Design review of a minibinder against LSm6

The starting design is a 75-residue minibinder that lays the edge of its beta sheet along a strand of its target, the eukaryotic U6 snRNA-associated Sm-like protein LSm6. Every structure and binding outcome here is a prediction, with no measurement behind it.

Target sequence: MSSAPPSRKEALTSFIQQIHGRPVVVKLNSGVDYRGVLACLDGYMNIALEQTEEYVNGQLKNKYGDAFIRGNNVLYISTQKRKL

Starting sequence: SNAYKIYPILLFIYEEEDGSFLFLVLPADESEEGFALFYAKTKEKAEELIKKFEELYEEEKSFDEYIEEMKKILQ

In silico complex, binder last:
Amino acid sequence: MSSAPPSRKEALTSFIQQIHGRPVVVKLNSGVDYRGVLACLDGYMNIALEQTEEYVNGQLKNKYGDAFIRGNNVLYISTQKRKL
Amino acid sequence: SNAYKIYPILLFIYEEEDGSFLFLVLPADESEEGFALFYAKTKEKAEELIKKFEELYEEEKSFDEYIEEMKKILQ
């Protein structure tokens, strides 16, 4: 808890730090999905993932170890939920 | 900040220096885990997202349903 309310950017930065290590889905403008463990995310949506899998139309197309995704290609990032 | 409670979500909107917008969406129920970050490169796209959030405000949808609807807007 801080002694004063954080600024808008400080709150976003704190949240970004809290989600380190979570499994995520990253959707690119191209429509491609990357699934992986979030290793780094900055305020420009530049993303480093570990254990990365590339999906196209719901189908696994490639596996990468560590991957870097430039923020300008990112549409959204969300929690990877297990599907049954 | 620009936070507003819209059951079942908390919506935070951040305008960046380059004119882009980040939308942070969290479950309003603190016992739920999950998040989505949406990136709108232009004001026009950001306004589309805001309009959709306003439309969904009146509906009884779960956090997951909200997020899936919002993802469709960006596609």

On the binder's fourth strand, F35, L37 and Y39 form backbone hydrogen bonds with target T79, I77 and L75. The face of the sheet covers target F15, I19 and M45, while binder Y14 and E16 meet the start of the target's helix. From the binder's second helix, K71 and L74 rest against target Y76, and D64 forms a salt bridge with target K81. This design is the first baseline, and each variant is made from and compared with the baseline of the moment.

F35->L + A36->Y, on the fourth strand, makes predicted binding weaker. Binder F35 had nestled among target F15, I19, V24, I77 and S78, while A36 only grazed I77 and S78. The variant cannot be placed reliably. Lost packing or crowding by tyrosine could be responsible, but the mutations cannot be judged separately.

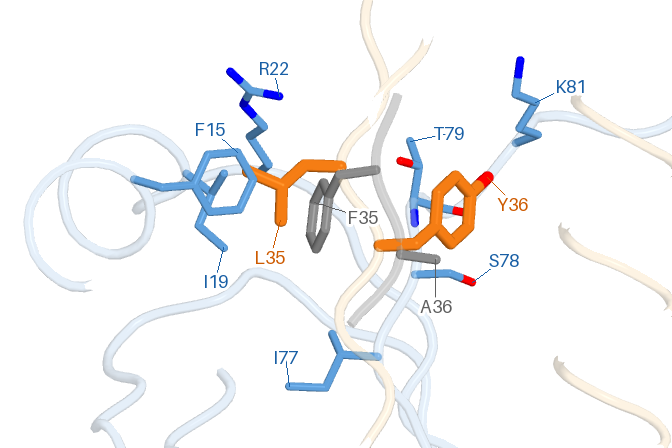
F35->L + A36->Y is overlaid on the baseline pose near target F15, I19, I77 and S78, with old side chains gray, new ones orange and target residues blue. Each close-up shows one of several predicted models, with close polar atoms joined by dashes; only those that persist from model to model count as bonds in the text.

With Y39->I, farther along that strand, the design is more likely to bind, by the model. The backbone bond to target L75 remains, while side-chain packing moves from target M45 to V74. Binder F12 and Y14 also gain contact with target P6. Isoleucine favors strands and may fit this nonpolar spot more neatly. This variant becomes the baseline.

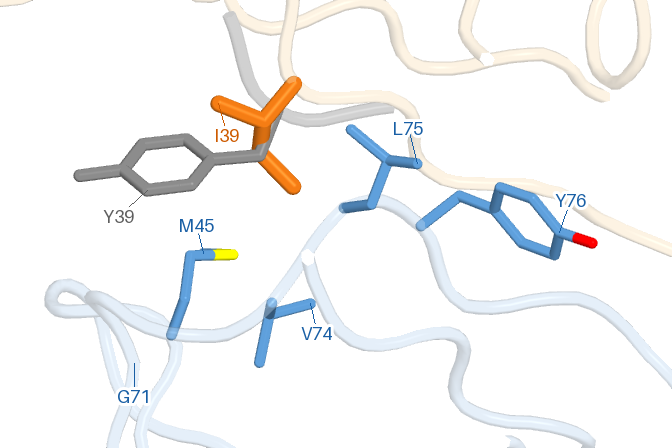
Y39->I is shown with target M45, V74 and L75.

Y14->K, on the second strand, is far inferior by the score. The tyrosine had hydrogen-bonded to the backbone of target P6 and lain against S7, R8 and A11. With lysine, no dependable pose emerges. Removing the broad ring probably costs packing, and a positive charge near target R8 may add repulsion.

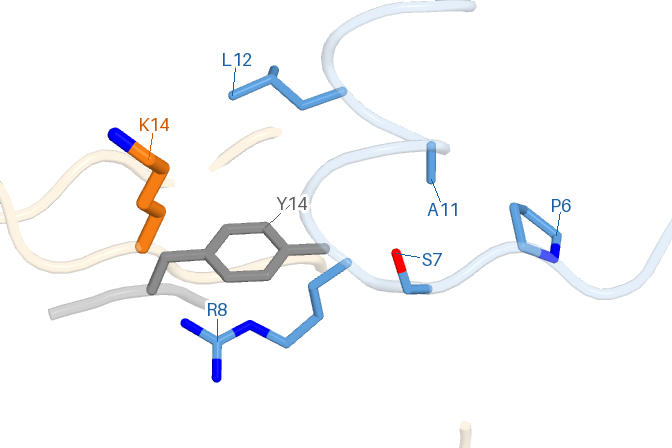
Y14->K is shown beside target P6, S7, R8 and A11.

Predicted binding is much weaker after K71->Y, in the second helix. The lysine had lain along target Y76 and donated a hydrogen bond to S78. A rigid ring may be unable to do both, though the variant's placement is too uncertain to show this.

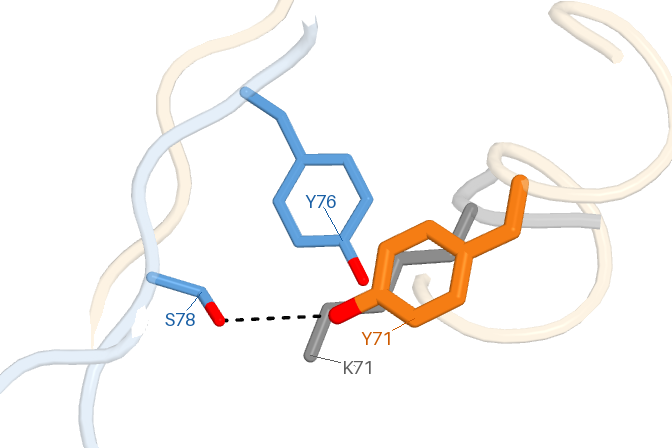
K71->Y appears with target Y76 and S78.

Y14->H leaves the design far less likely to bind, by the model. Histidine touches target K9 in place of the tyrosine's partners P6, S7, R8 and A11. Binder E16 also loses its salt bridge to target R8, and binder L37 leaves target F15. A smaller, more polar ring seems a poor substitute here.

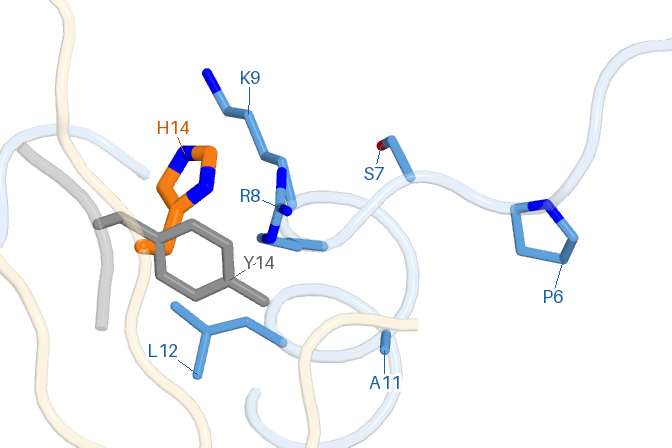
Y14->H is drawn near target P6, R8, K9 and A11.

The pair Y14->S + K71->W is far inferior by the score. It removes both the ring beside target R8 and the lysine bonded to target S78, and it yields no trustworthy pose. This agrees with the single mutations at these sites, without revealing each one's share.

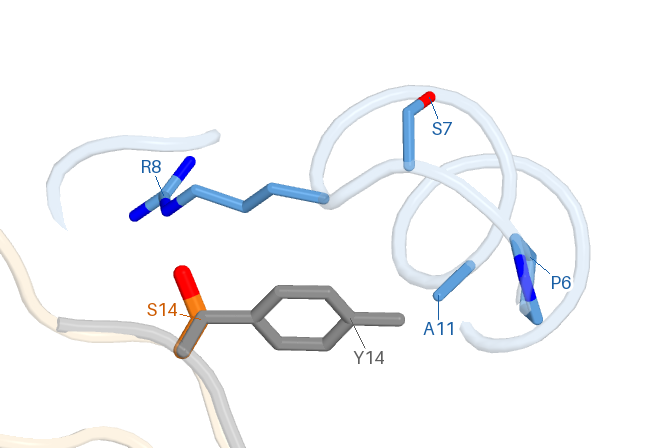
Y14->S is overlaid on the baseline pose beside target P6, S7, R8 and A11.

D64->E, in the second helix, leaves predicted binding about the same. Either acid forms the salt bridge with target K81, so the extra length appears to matter little. The baseline keeps D64.

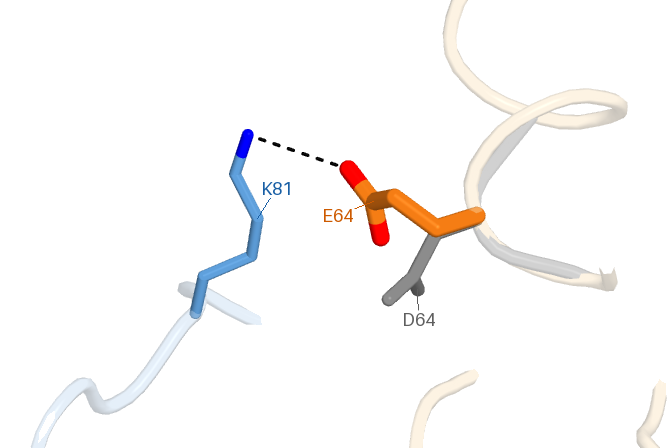
D64->E is shown with target K81.

For F35->M + K71->Y, predicted binding is much weaker. Binder M35 keeps target F15, I19 and the backbone pairing with T79, adding Q18 but giving up V24 and S78. Binder Y71 touches target K27 and Y76 without bonding to S78, and binder Q75 loses a hydrogen bond to target Y76. Since K71->Y was very costly alone, it is the likelier cause.

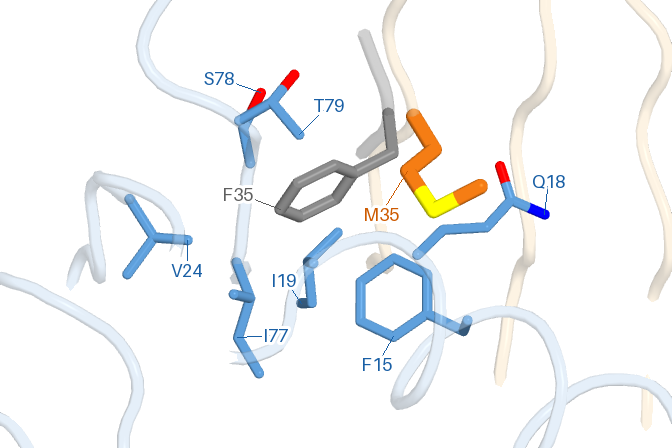
F35->M is shown among target F15, Q18, I19 and T79.

I39->T is inferior by the score. Threonine preserves the backbone bond to target L75 but loses the packing against V74. Both side chains are beta-branched, which suggests that strand preference is not enough and that nonpolar bulk matters.

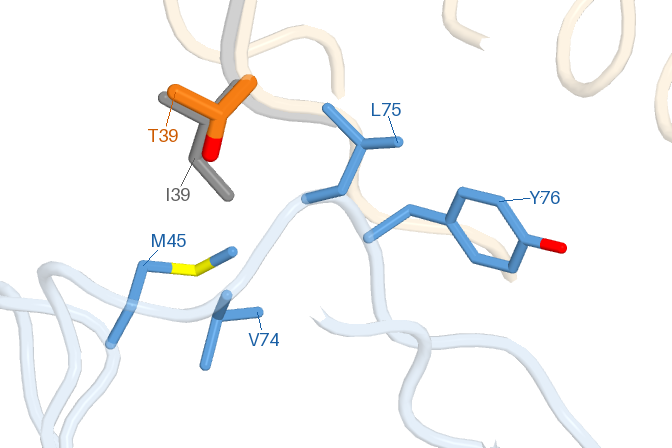
I39->T appears beside target M45, V74 and L75.

E48->K, in the first helix, makes the design less likely to bind, by the model. Neither residue makes lasting contact with the target. Elsewhere, binder F12 and Y14 let go of target P6 and binder E16 pairs with target K9, but no direct contact explains the result.

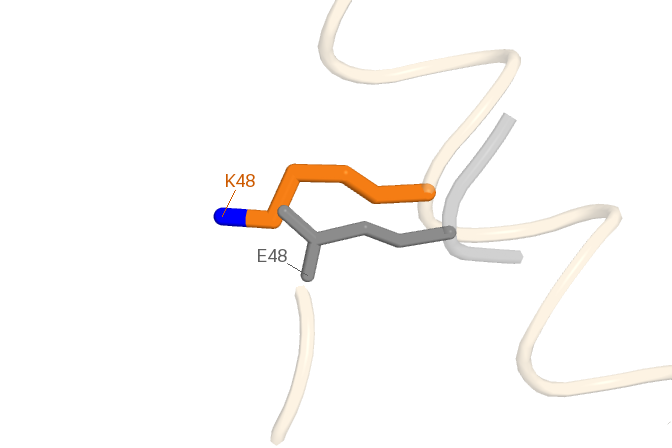
E48->K is shown with no target residue near enough to draw.

After F12->E, on the second strand, predicted binding is stronger. The phenylalanine had touched target P6, whereas glutamate has no steady partner. Binder Y14 shifts from target P6, S7 and A11 toward L12, binder L22 meets target M45, and binder E33 gains a backbone hydrogen bond with target K81. The benefit may be indirect, as the glutamate's own contacts do not account for it. The baseline now carries E12 and I39.

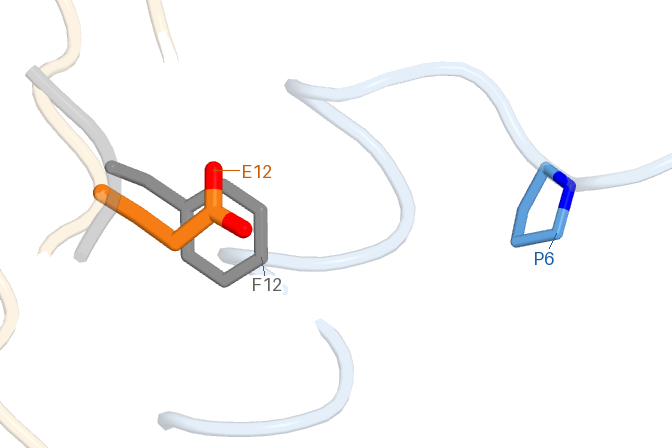
F12->E is drawn with target P6.

P8->E, in a binder loop, is inferior by the score. The position has no steady target contact before or after. Binder E33 loses its bond to target K81 while binder F35 gains packing on target T79, which leaves the cause unclear.

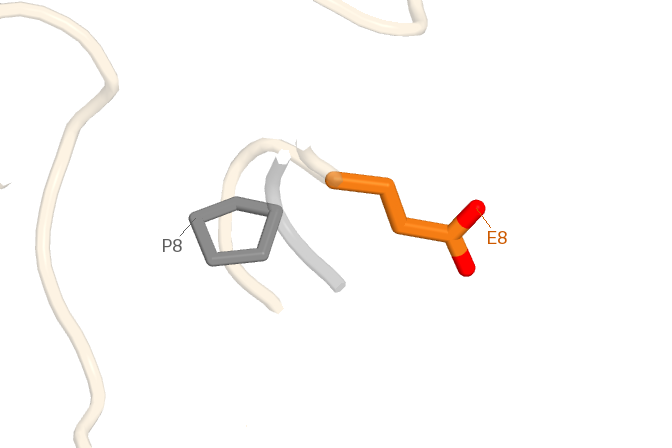
P8->E is shown with no target residue in drawing range.

With Q75->W, at the binder's C terminus, the design is about as likely to bind, by the model. Glutamine had only brushed target K27 and Y76, and tryptophan settles against target N29, S30 and G31, while binder E33 loses its bond to target K81. The added surface brings no net predicted gain, so Q75 stays.

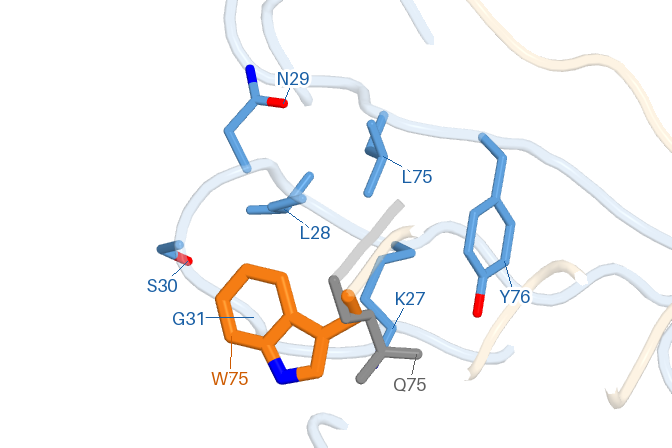
Q75->W appears near target K27, N29, S30, G31 and Y76.

L10->N + F35->M is superior by the score. Binder position 10, on the second strand, has no stable target contact in either form. M35 retains target F15, I19 and the backbone bonds to T79, trading V24, I77 and S78 for Q18. Binder Y14 returns to target P6, S7 and A11. Flexible methionine may suit this helix surface, but neither mutation is tested alone, so neither can take the credit. Both enter the baseline.

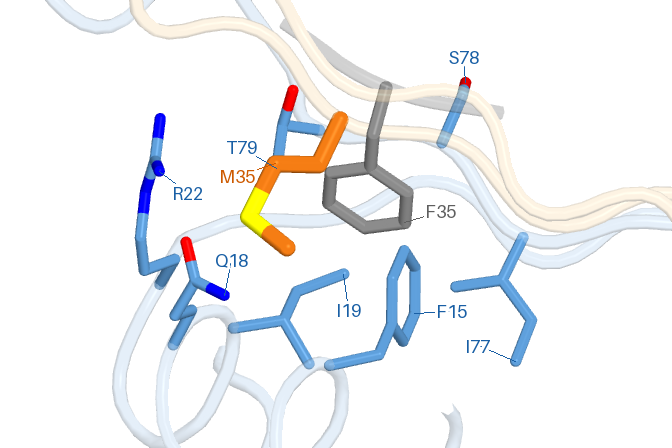
F35->M is drawn with target F15, Q18, I19, R22 and T79.

L22->Y, on the third strand, makes predicted binding much weaker. Leucine had only skimmed target R8, L12 and M45, and tyrosine presses against L12 and M45. However, binder Y14 loses target P6 and S7, and binder K71 loses its bond to target S78. The larger ring may wedge the surfaces out of alignment.

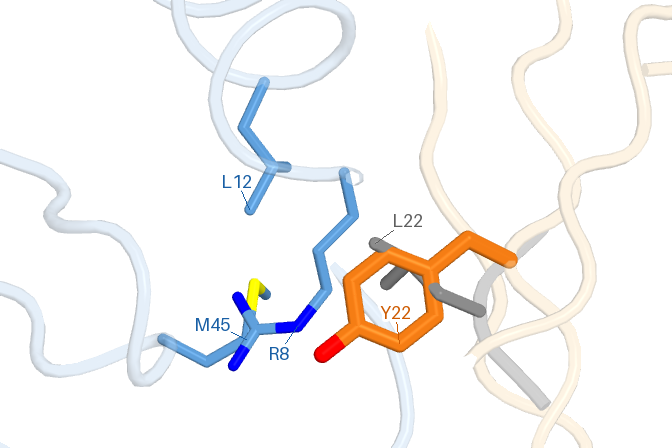
L22->Y is shown with target R8, L12 and M45.

With P8->E + F23->Y, the design is far less likely to bind, by the model. Neither the loop proline nor the third-strand phenylalanine had steady target contact, and the variant has no reliable placement. An effect on the binder's own fold is possible, but the contacts offer no explanation.

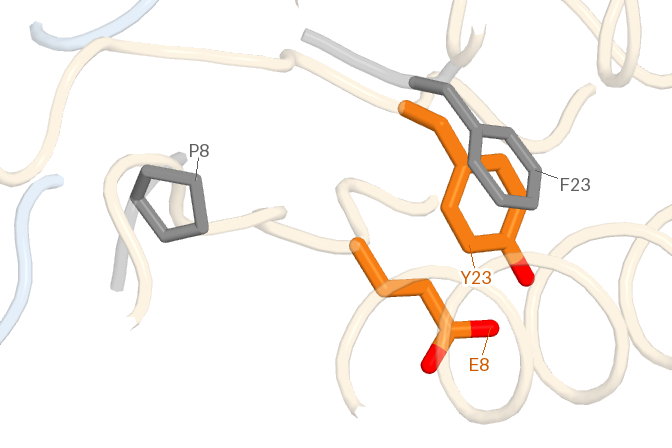
P8->E + F23->Y is overlaid on the baseline pose, with no target residue close enough to draw.

The best design overall carries L10->N + F12->E + F35->M + Y39->I. Its predicted binding is far stronger than the starting design's, and its interface is modelled with confidence.

Final sequence: SNAYKIYPINLEIYEEEDGSFLFLVLPADESEEGMALFIAKTKEKAEELIKKFEELYEEEKSFDEYIEEMKKILQ

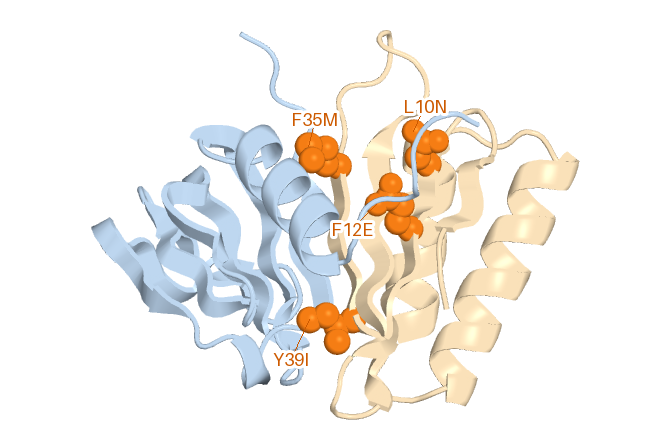
The whole final complex shows the target in pale blue and the binder in pale orange, with side chains that differ from the start as orange spheres.

The predictions favor a binder whose edge strand pairs with target L75, I77 and T79 and carries nonpolar side chains: M35 against target F15 and I19, L37 against F15 and M45, and I39 against M45 and V74. Binder L24 and L26 extend the cover over target F15. On one flank, they favor tyrosine at binder position 14 against the start of the target's helix, with E16 pairing with target R8. On the other, they favor lysine at 71, bonded to target S78 and joining binder F38 and L74 around target Y76, while either acid at 64 serves for target K81.

The predictions argue against lysine or smaller polar residues at binder position 14, aromatic rings at 71, tyrosine at 22 and threonine at 39. They also favor keeping binder P8 and E48, although neither steadily touches the target. New packing does not by itself improve predicted binding, especially when existing hydrogen bonds are lost along with it.